The site examined here poses a mixed chemical problem: exposed aromatic rings and a proline lie among arginines, a lysine and acidic residues, so a binder must cover greasy surface while also answering charge. It belongs to a cupin domain-containing protein from Actinomycetes, and the binder is a nanobody, a single antibody domain that makes most of its contacts through three loops, CDR1 to CDR3. Nothing was measured in a laboratory: the structures came from a prediction model, and each effect was called from that model's own score for the interface.

Target sequence: MELTKTTNAEFRFGEFGPGYVMRGPLTDFGVVQLRPGDDASNHYHANIEETFVVIEGQATVWIDCQQSHDLNVGDIVRCDPGEMHYFVNNSDVVFRAVFVKAPYDPADGVQVPWTPGDPIPTDAISTAKGAAA

Starting nanobody sequence: QVQLVETGGGLVQAGGSLRLSCVASGGILSFDAMGWFRQAPGKERDFVAGIDIGFSITYYQDSVKGRFTISRDNAKNTVYLQMNSLKPEDTAVYYCKAVRGPNLGTDDEYDVWGRGTLVTVSS

Backbone model:
Amino acid sequence: MELTKTTNAEFRFGEFGPGYVMRGPLTDFGVVQLRPGDDASNHYHANIEETFVVIEGQATVWIDCQQSHDLNVGDIVRCDPGEMHYFVNNSDVVFRAVFVKAPYDPADGVQVPWTPGDPIPTDAISTAKGAAA
Amino acid sequence: QVQLVETGGGLVQAGGSLRLSCVASGGILSFDAMGWFRQAPGKERDFVAGIDIGFSITYYQDSVKGRFTISRDNAKNTVYLQMNSLKPEDTAVYYCKAVRGPNLGTDDEYDVWGRGTLVTVSS
Repeated sequence: MELTKTTNAEFRFGEFGPGYVMRGPLTDFGVVQLRPGDDASNHYHANIEETFVVIEGQATVWIDCQQSHDLNVGDIVRCDPGEMHYFVNNSDVVFRAVFVKAPYDPADGVQVPWTPGDPIPTDAISTAKGAAA
Repeated sequence: QVQLVETGGGLVQAGGSLRLSCVASGGILSFDAMGWFRQAPGKERDFVAGIDIGFSITYYQDSVKGRFTISRDNAKNTVYLQMNSLKPEDTAVYYCKAVRGPNLGTDDEYDVWGRGTLVTVSS
């Protein structure tokens, strides 16, 4: 049995980024924190299902570089394998979400450079969907 | 043990581009995060850019946002820093850092540093 708190997260970049709190053997569990103006780079996982539970603040998630969703406390979003996701905090307050990755695979991540306003990377989206299949 | 080797430094005119490479001898997947720091003569070593290896979240110092891009290639065990629109104030020795801990920005006895590569930007 392991017990911890979301407030024990130590963020990768000091005051923001991911902070892993329980790693493996089956899941990777942590908190992601974005300050006003921070973003999380567009990426996908070939085999990982990644779920976010918003516990503080607001942010926008872009899925497959096409659809955006505004996130508020209590919202739960799941990114399936092969689904690109990009987060941005355009609000004036800190954003925090619990994330869970399953299965545990710290090597499963593919960057796809894109931000809102860029052309939709149709070939890369097709590649990501094929990798997940 | 794991070693970090930077390459790609050199002399470039203002407005030019360089790509730095940092090869990790044991592979980058053995680390939780990697990043680039730089030290200009007479100055302290400053953070430039970082990447979380597992989550692929990136962070940039404000002065390089929009000009520099950090990326990785797992197959080549390499982290890159693409530097565009270079300015004379970007002149520094650039160091690669890798950590197996929670925080990229703090000094820990188990952190791994490269030996650095010199970037000189002439006006």

Numbering is sequential along each chain, not an antibody scheme. In the starting model, the nanobody's CDR1 Asp32 formed a salt bridge with target Arg23, and its CDR2 Asp52 formed one with target Arg12. CDR2 also placed Phe55 against target Pro18, Phe52, Phe99 and Lys101, and Tyr59 against target Phe13 and Phe16. In CDR3, Gly101, Pro102 and Leu104 made backbone hydrogen bonds to target Arg12. Each candidate below was compared with the running best, which at first was this starting design.

The first candidate carried Ser56→Thr/Gly105→Tyr, and it was far superior by the score. In CDR2, Ser56 had packed only on target His43; Thr56 reached His43, Gly109 and Gln111. In CDR3, Gly105 had made no steady contact, whereas Tyr105 packed on target Phe13 and Gly14. Added side-chain surface at both positions probably helped, though the pair cannot be separated here. Both edits were carried forward.

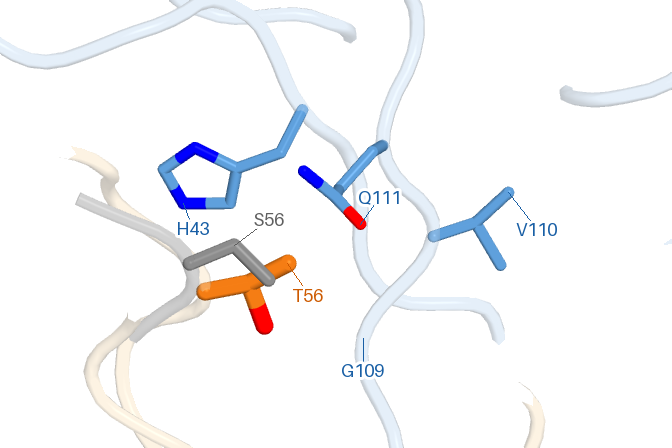
Close-up of Ser56→Thr near target His43, Gly109, Val110 and Gln111, with the old side chain in gray, the new one in orange and the target's residues in blue. The close-ups each come from a single predicted structure, whose polar contacts are dashed; the description keeps to bonds found in a majority of the models.

Next came Phe55→Tyr/Thr58→Arg, both in CDR2; the model rated this candidate far less likely to bind than the running best, which stayed in place. Phe55 had packed in a largely greasy pocket, and Thr58 had hydrogen-bonded to target Ser41 through both backbone and side chain. The model settled on no reliable placement for the variant, so its contacts cannot be read. The much larger, charged Arg58 may have disturbed the fit, but the fault could lie with either edit.

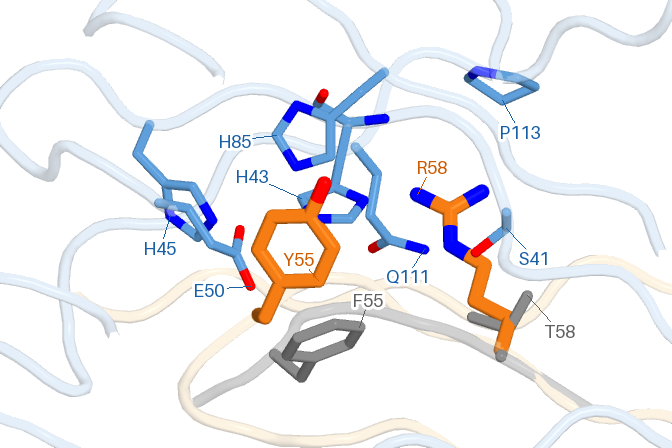
Close-up of Phe55→Tyr/Thr58→Arg, laid onto the earlier design's pose, with target Ser41, His43, His45, Glu50, His85, Gln111 and Pro113.

Gly101→Leu, in CDR3, gave a candidate expected to be a weaker binder than the running best, and it was set aside. The backbone hydrogen bond from Gly101 to target Arg12 disappeared, replaced by packing of Leu101 on the same arginine. Asp32 also lost its salt bridge with Arg12, while Ala33 and Phe47 gained packing on target Phe13. The bulkier side chain probably shifted the loop, trading polar contacts for greasy ones.

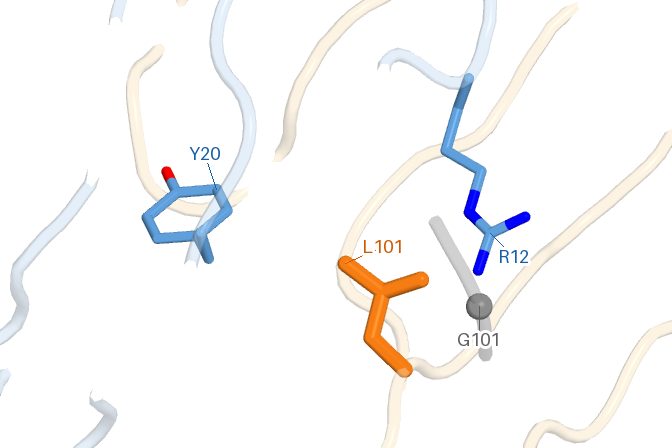
Close-up of Gly101→Leu with target Arg12 and Tyr20.

The candidate with Asp32→Trp/Tyr59→His was far inferior by the score, and the running best was retained. Asp32 had bridged target Arg12 and Arg23, and Tyr59 had packed on target Phe13 and Phe16. No dependable arrangement emerged for the replacements. Removing a negative charge that faced two arginines is a plausible cause, but the smaller aromatic ring at position 59 may have contributed too.

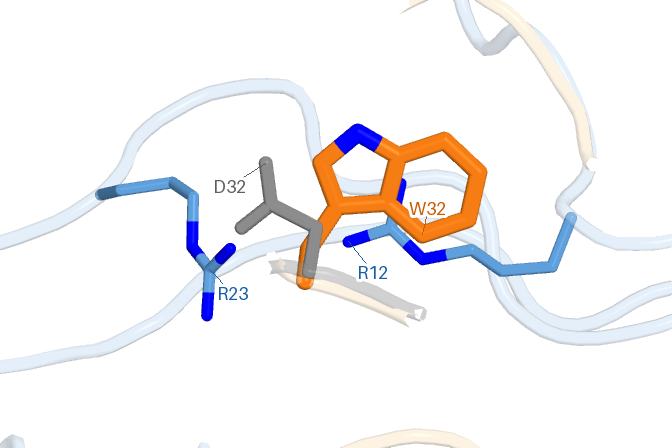
Close-up of Asp32→Trp, laid onto the earlier design's pose, with target Arg12 and Arg23.

Pro102→Val, in CDR3, made the candidate less likely to bind, by the model, so proline stayed. Pro102 had packed on target Glu10 and hydrogen-bonded to Arg12 through its backbone; Val102 kept the hydrogen bond but not the packing. Asp32 lost its salt bridge with Arg12 as well. Valine's different shape probably suited this edge of the site less well.

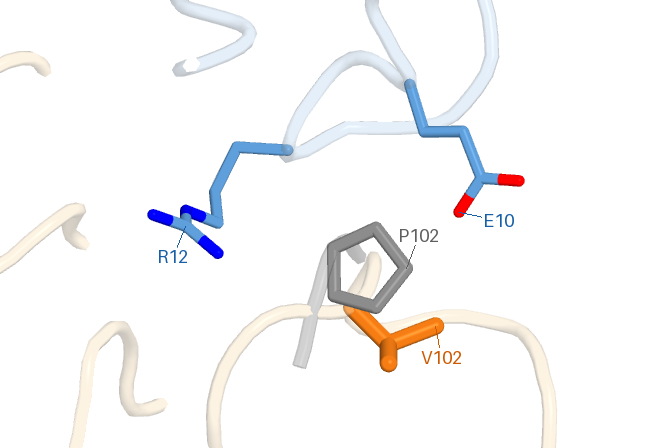
Close-up of Pro102→Val with target Glu10 and Arg12.

With Asp32→Thr/Ile57→Thr, the candidate was expected to be a much weaker binder, and neither edit was kept. Asp32 had offered its charge to Arg12 and Arg23, while Ile57 had packed on target Phe13, Pro18 and Ala40. The prediction gave no trustworthy pose for the two threonines. Threonine is uncharged at one position and less greasy than isoleucine at the other; either loss could matter, and the pair does not say which did.

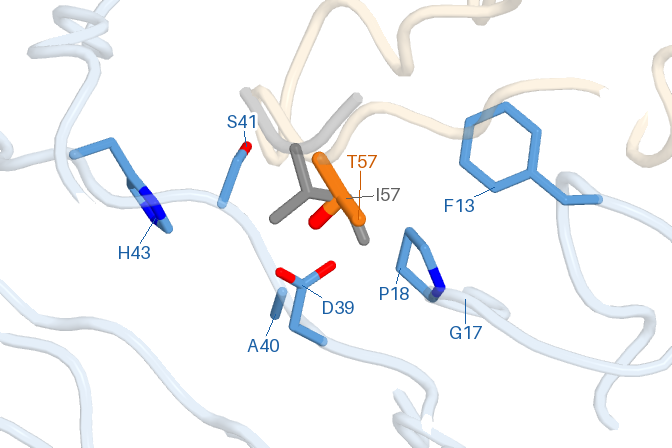
Close-up of Ile57→Thr with target Phe13, Gly17, Pro18, Asp39, Ala40, Ser41 and His43.

Ile51→Leu/Asp52→Asn produced a candidate far inferior to the running best by the score, and it was dropped. Ile51 had only grazed target Phe13 and Gln111, but Asp52 had held a salt bridge with Arg12, a hydrogen bond to Tyr20 and packing on Pro18. The variant's placement was too uncertain to interpret. Asparagine is close in size to aspartate but has no charge, so the lost salt bridge is the likelier suspect, although the edits were not tested apart.

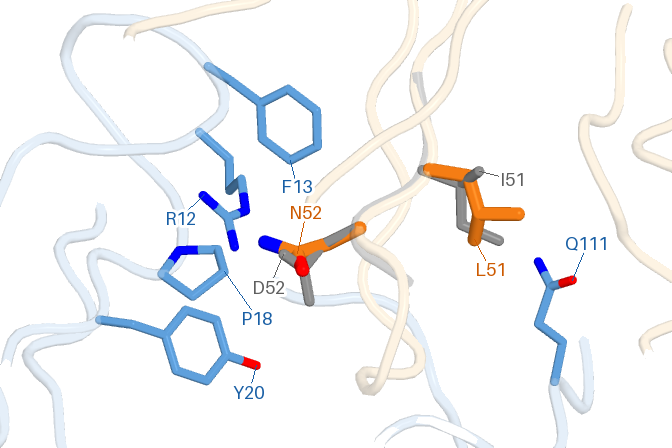
Close-up of Asp52→Asn/Ile51→Leu, laid onto the earlier design's pose, with target Arg12, Phe13, Pro18, Tyr20 and Gln111.

Gly54→Met, in CDR2, was rated far less likely to bind by the model, and glycine remained. The listed contacts hardly explain this: Met54 kept the backbone hydrogen bond to target Lys101 and even gained packing on Pro106. The salt bridge between Asp32 and Arg12 was lost. Perhaps a long side chain was simply too bulky at this tight position.

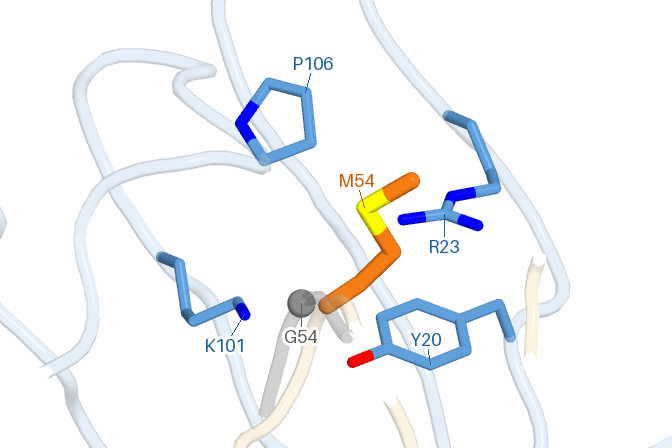
Close-up of Gly54→Met with target Tyr20, Arg23, Lys101 and Pro106.

The candidate bearing Phe55→Asn/Pro102→Asp was about level with the running best by the score, so it was not adopted. Asn55 gave up the broad packing of Phe55 but hydrogen-bonded to target Tyr20 and, through its backbone, His43. Asp102 sat near Glu10, a like charge. A polar side chain at 55 may have offset a poorer residue at 102, but the net result alone cannot show that.

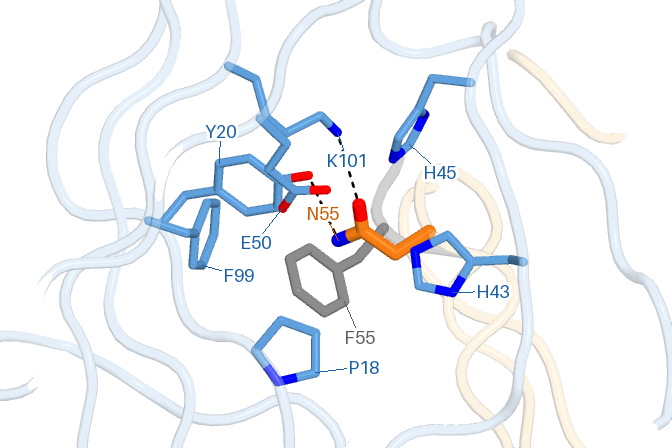
Close-up of Phe55→Asn with target Pro18, Tyr20, His43, His45, Glu50, Phe99 and Lys101.

Asp32→Val/Gly101→Asp yielded a candidate expected to be a far weaker binder, leaving the running best unchanged. The edits took away the acid facing Arg12 and Arg23 and replaced the glycine whose backbone had bonded to Arg12. No pose was predicted with confidence. Valine cannot answer the arginines' charge, which probably hurt; the share due to Asp101 is unknown.

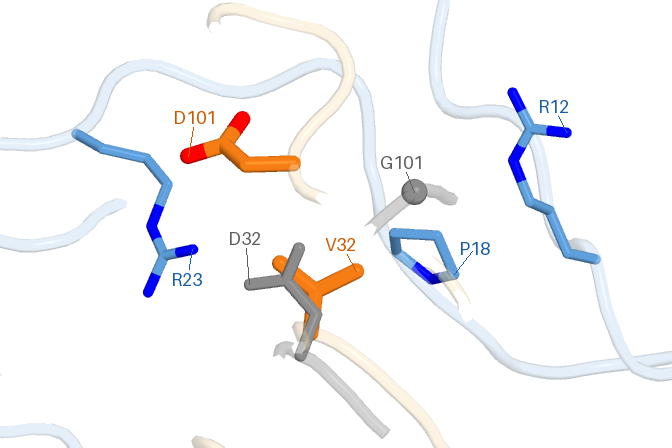
Close-up of Asp32→Val/Gly101→Asp with target Arg12, Pro18 and Arg23.

Gly54→Tyr/Thr58→Asn, again in CDR2, was far inferior by the score and went no further. Tyr54 packed on target Tyr20, Arg23 and Pro106 while keeping the backbone hydrogen bond to Lys101. Asn58 kept its backbone bond to Ser41, but its side chain turned to Gln111. These contacts look ample, so they do not account for the fall; bulk at position 54 is again a possible reason.

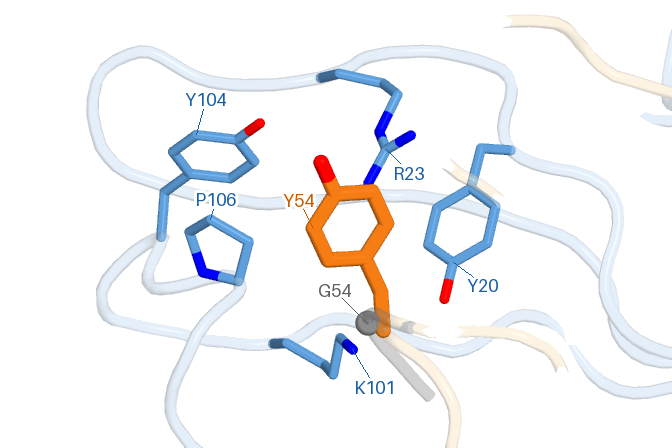
Close-up of Gly54→Tyr with target Tyr20, Arg23, Lys101, Tyr104 and Pro106.

For Phe55→Gln alone, the model saw the candidate as no more and no less likely to bind, and phenylalanine was retained. Gln55 hydrogen-bonded to target Glu50 and packed on Lys101, in place of Phe55's wide greasy contact and its backbone bonds to Tyr20 and His43. Gly54 also lost its backbone bond to Lys101. New polar contact seems to have roughly repaid the lost packing.

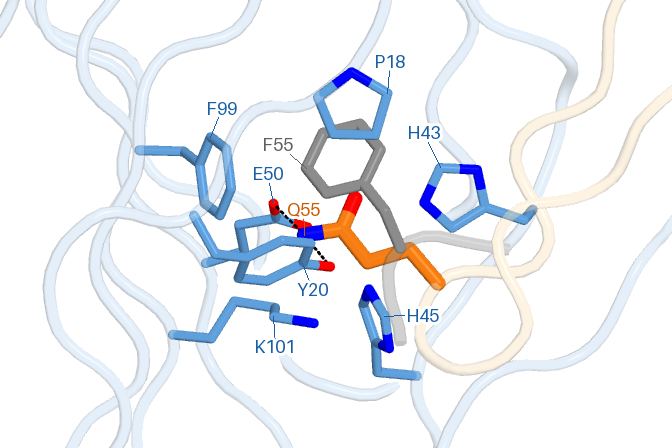
Close-up of Phe55→Gln with target Pro18, Tyr20, His43, His45, Glu50, Phe99 and Lys101.

Phe55→Asp gave a candidate superior to the running best by the score, and Asp55 was carried forward. It formed a salt bridge with target Lys101, hydrogen-bonded to Tyr20 and packed on His43. Gly54 exchanged its backbone bond to Lys101 for one with Gly109. The opposite charge offered to Lys101 is the likeliest gain, since uncharged glutamine at the same position had brought no change.

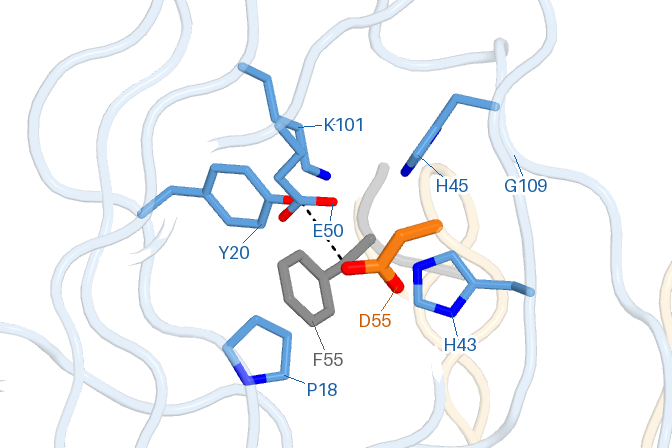
Close-up of Phe55→Asp with target Pro18, Tyr20, His43, His45, Glu50, Lys101 and Gly109.

Asp52→Tyr/Leu104→Ile left the candidate about as strong a predicted binder as the running best, which was kept. Tyr52 lost the salt bridge with Arg12 but hydrogen-bonded to the backbone of target Arg12, Phe16 and Pro18 and packed on Phe13. Ile104 preserved the contacts of Leu104. Tyrosine's large, partly polar ring may have made up for the missing charge, though the effects were not separated.

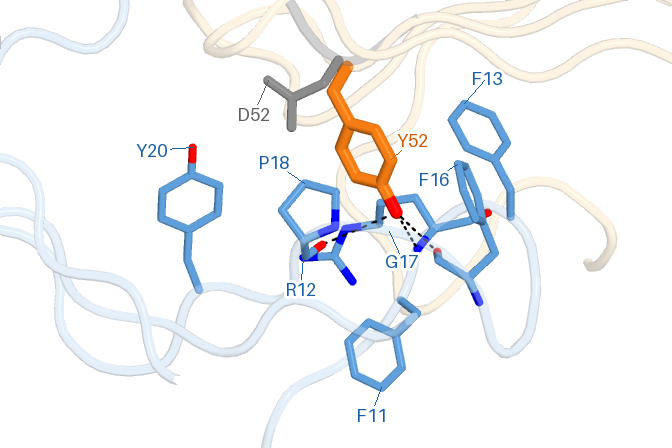
Close-up of Asp52→Tyr with target Phe11, Arg12, Phe13, Phe16, Gly17, Pro18 and Tyr20.

Thr56→Ser, which reversed one earlier edit, made a candidate less likely to bind, by the model, and Thr56 stayed. Ser56 kept the backbone bond to target Ser41 and the packing on Gln111, and its side chain gained a hydrogen bond to the backbone of Gly109. Contact counts therefore do not explain the loss. Threonine's extra methyl group may fill space that serine leaves open.

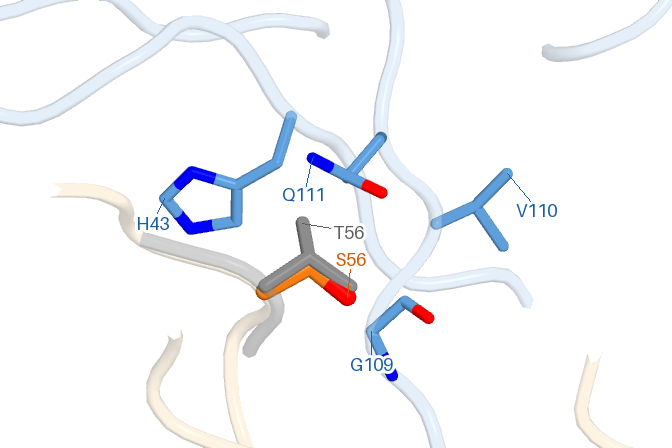
Close-up of Thr56→Ser with target His43, Gly109, Val110 and Gln111.

Leu104→Met, in CDR3, was expected to be a stronger binder than the running best and was carried forward. Met104 repeated the contacts of Leu104: paired backbone hydrogen bonds with target Arg12 and packing on Phe13. Elsewhere, Asp55 gained a backbone bond to His43 and Ile57 packed on Phe16, while Asp32 lost its bridge to Arg12. Methionine's flexible side chain may settle better against the ring, but the local contacts do not prove it.

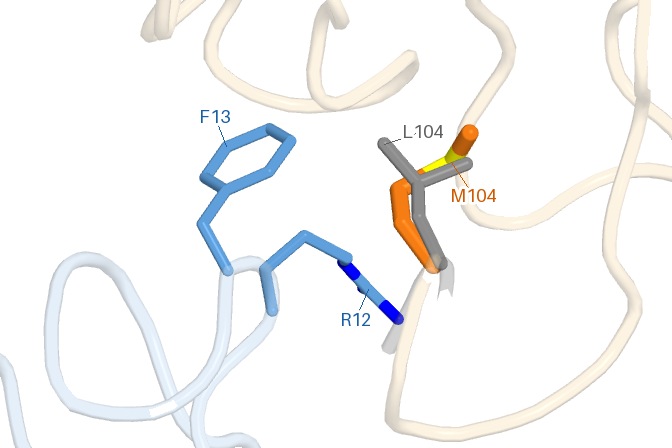
Close-up of Leu104→Met with target Arg12 and Phe13.

Ala33→Tyr, in CDR1, gave a candidate far inferior to the running best by the score, and alanine was kept. Tyr33 packed on target Phe13 instead of Arg12. Asp55 lost its backbone bond to His43, Ile57 its packing on Phe16, and Tyr59 its hydrogen bond to Arg35. The large ring probably pushed neighboring loops out of place.

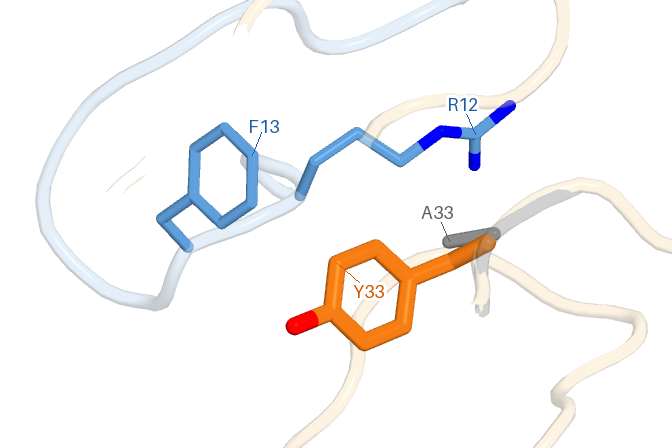
Close-up of Ala33→Tyr with target Arg12 and Phe13.

The overall best was therefore the design carrying Ser56→Thr, Gly105→Tyr, Phe55→Asp and Leu104→Met, far superior to the starting nanobody by the score and with a confidently predicted interface.

Final nanobody sequence: QVQLVETGGGLVQAGGSLRLSCVASGGILSFDAMGWFRQAPGKERDFVAGIDIGDTITYYQDSVKGRFTISRDNAKNTVYLQMNSLKPEDTAVYYCKAVRGPNMYTDDEYDVWGRGTLVTVSS

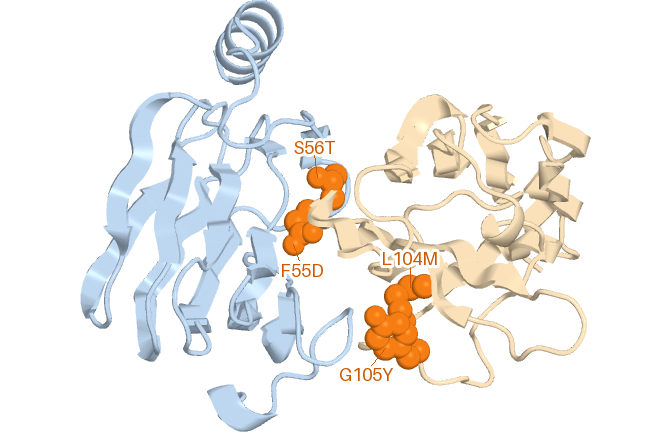
The whole final complex, with the target in pale blue, the binder in pale orange and the side chains that differ from the start as orange spheres.

Overall, the predictions favor a binder that sets acids against this target's basic residues and fits compact greasy or aromatic groups around Phe13, Phe16 and Pro18. Asp32 is best kept facing Arg23 and Arg12: all three replacements fared far worse, although each came with another edit. Asp52 suits Arg12; Tyr52 appeared tolerable, but only in a paired test. At 55, aspartate was favored over phenylalanine, with glutamine neutral. Its salt bridge with Lys101 was not among the final model's contacts, so that explanation remains tentative.

Position 56 favors threonine over serine, and 104 favors methionine over leucine. Tyr105 adds aromatic contact with Phe13, but its own share of the first gain is unknown. Ile57, Thr58 and Tyr59 are sensible to keep for greasy packing, hydrogen bonding to Ser41 and aromatic packing, respectively, though none was tested alone. Small residues are favored at 33 and 54, where large ones fared far worse, and at 101, where leucine did worse. Pro102 is preferable to valine, while aspartate there remains unresolved. What to avoid is bulk in these tight places and the loss of charge opposite the arginines; extra contacts alone did not ensure a better prediction.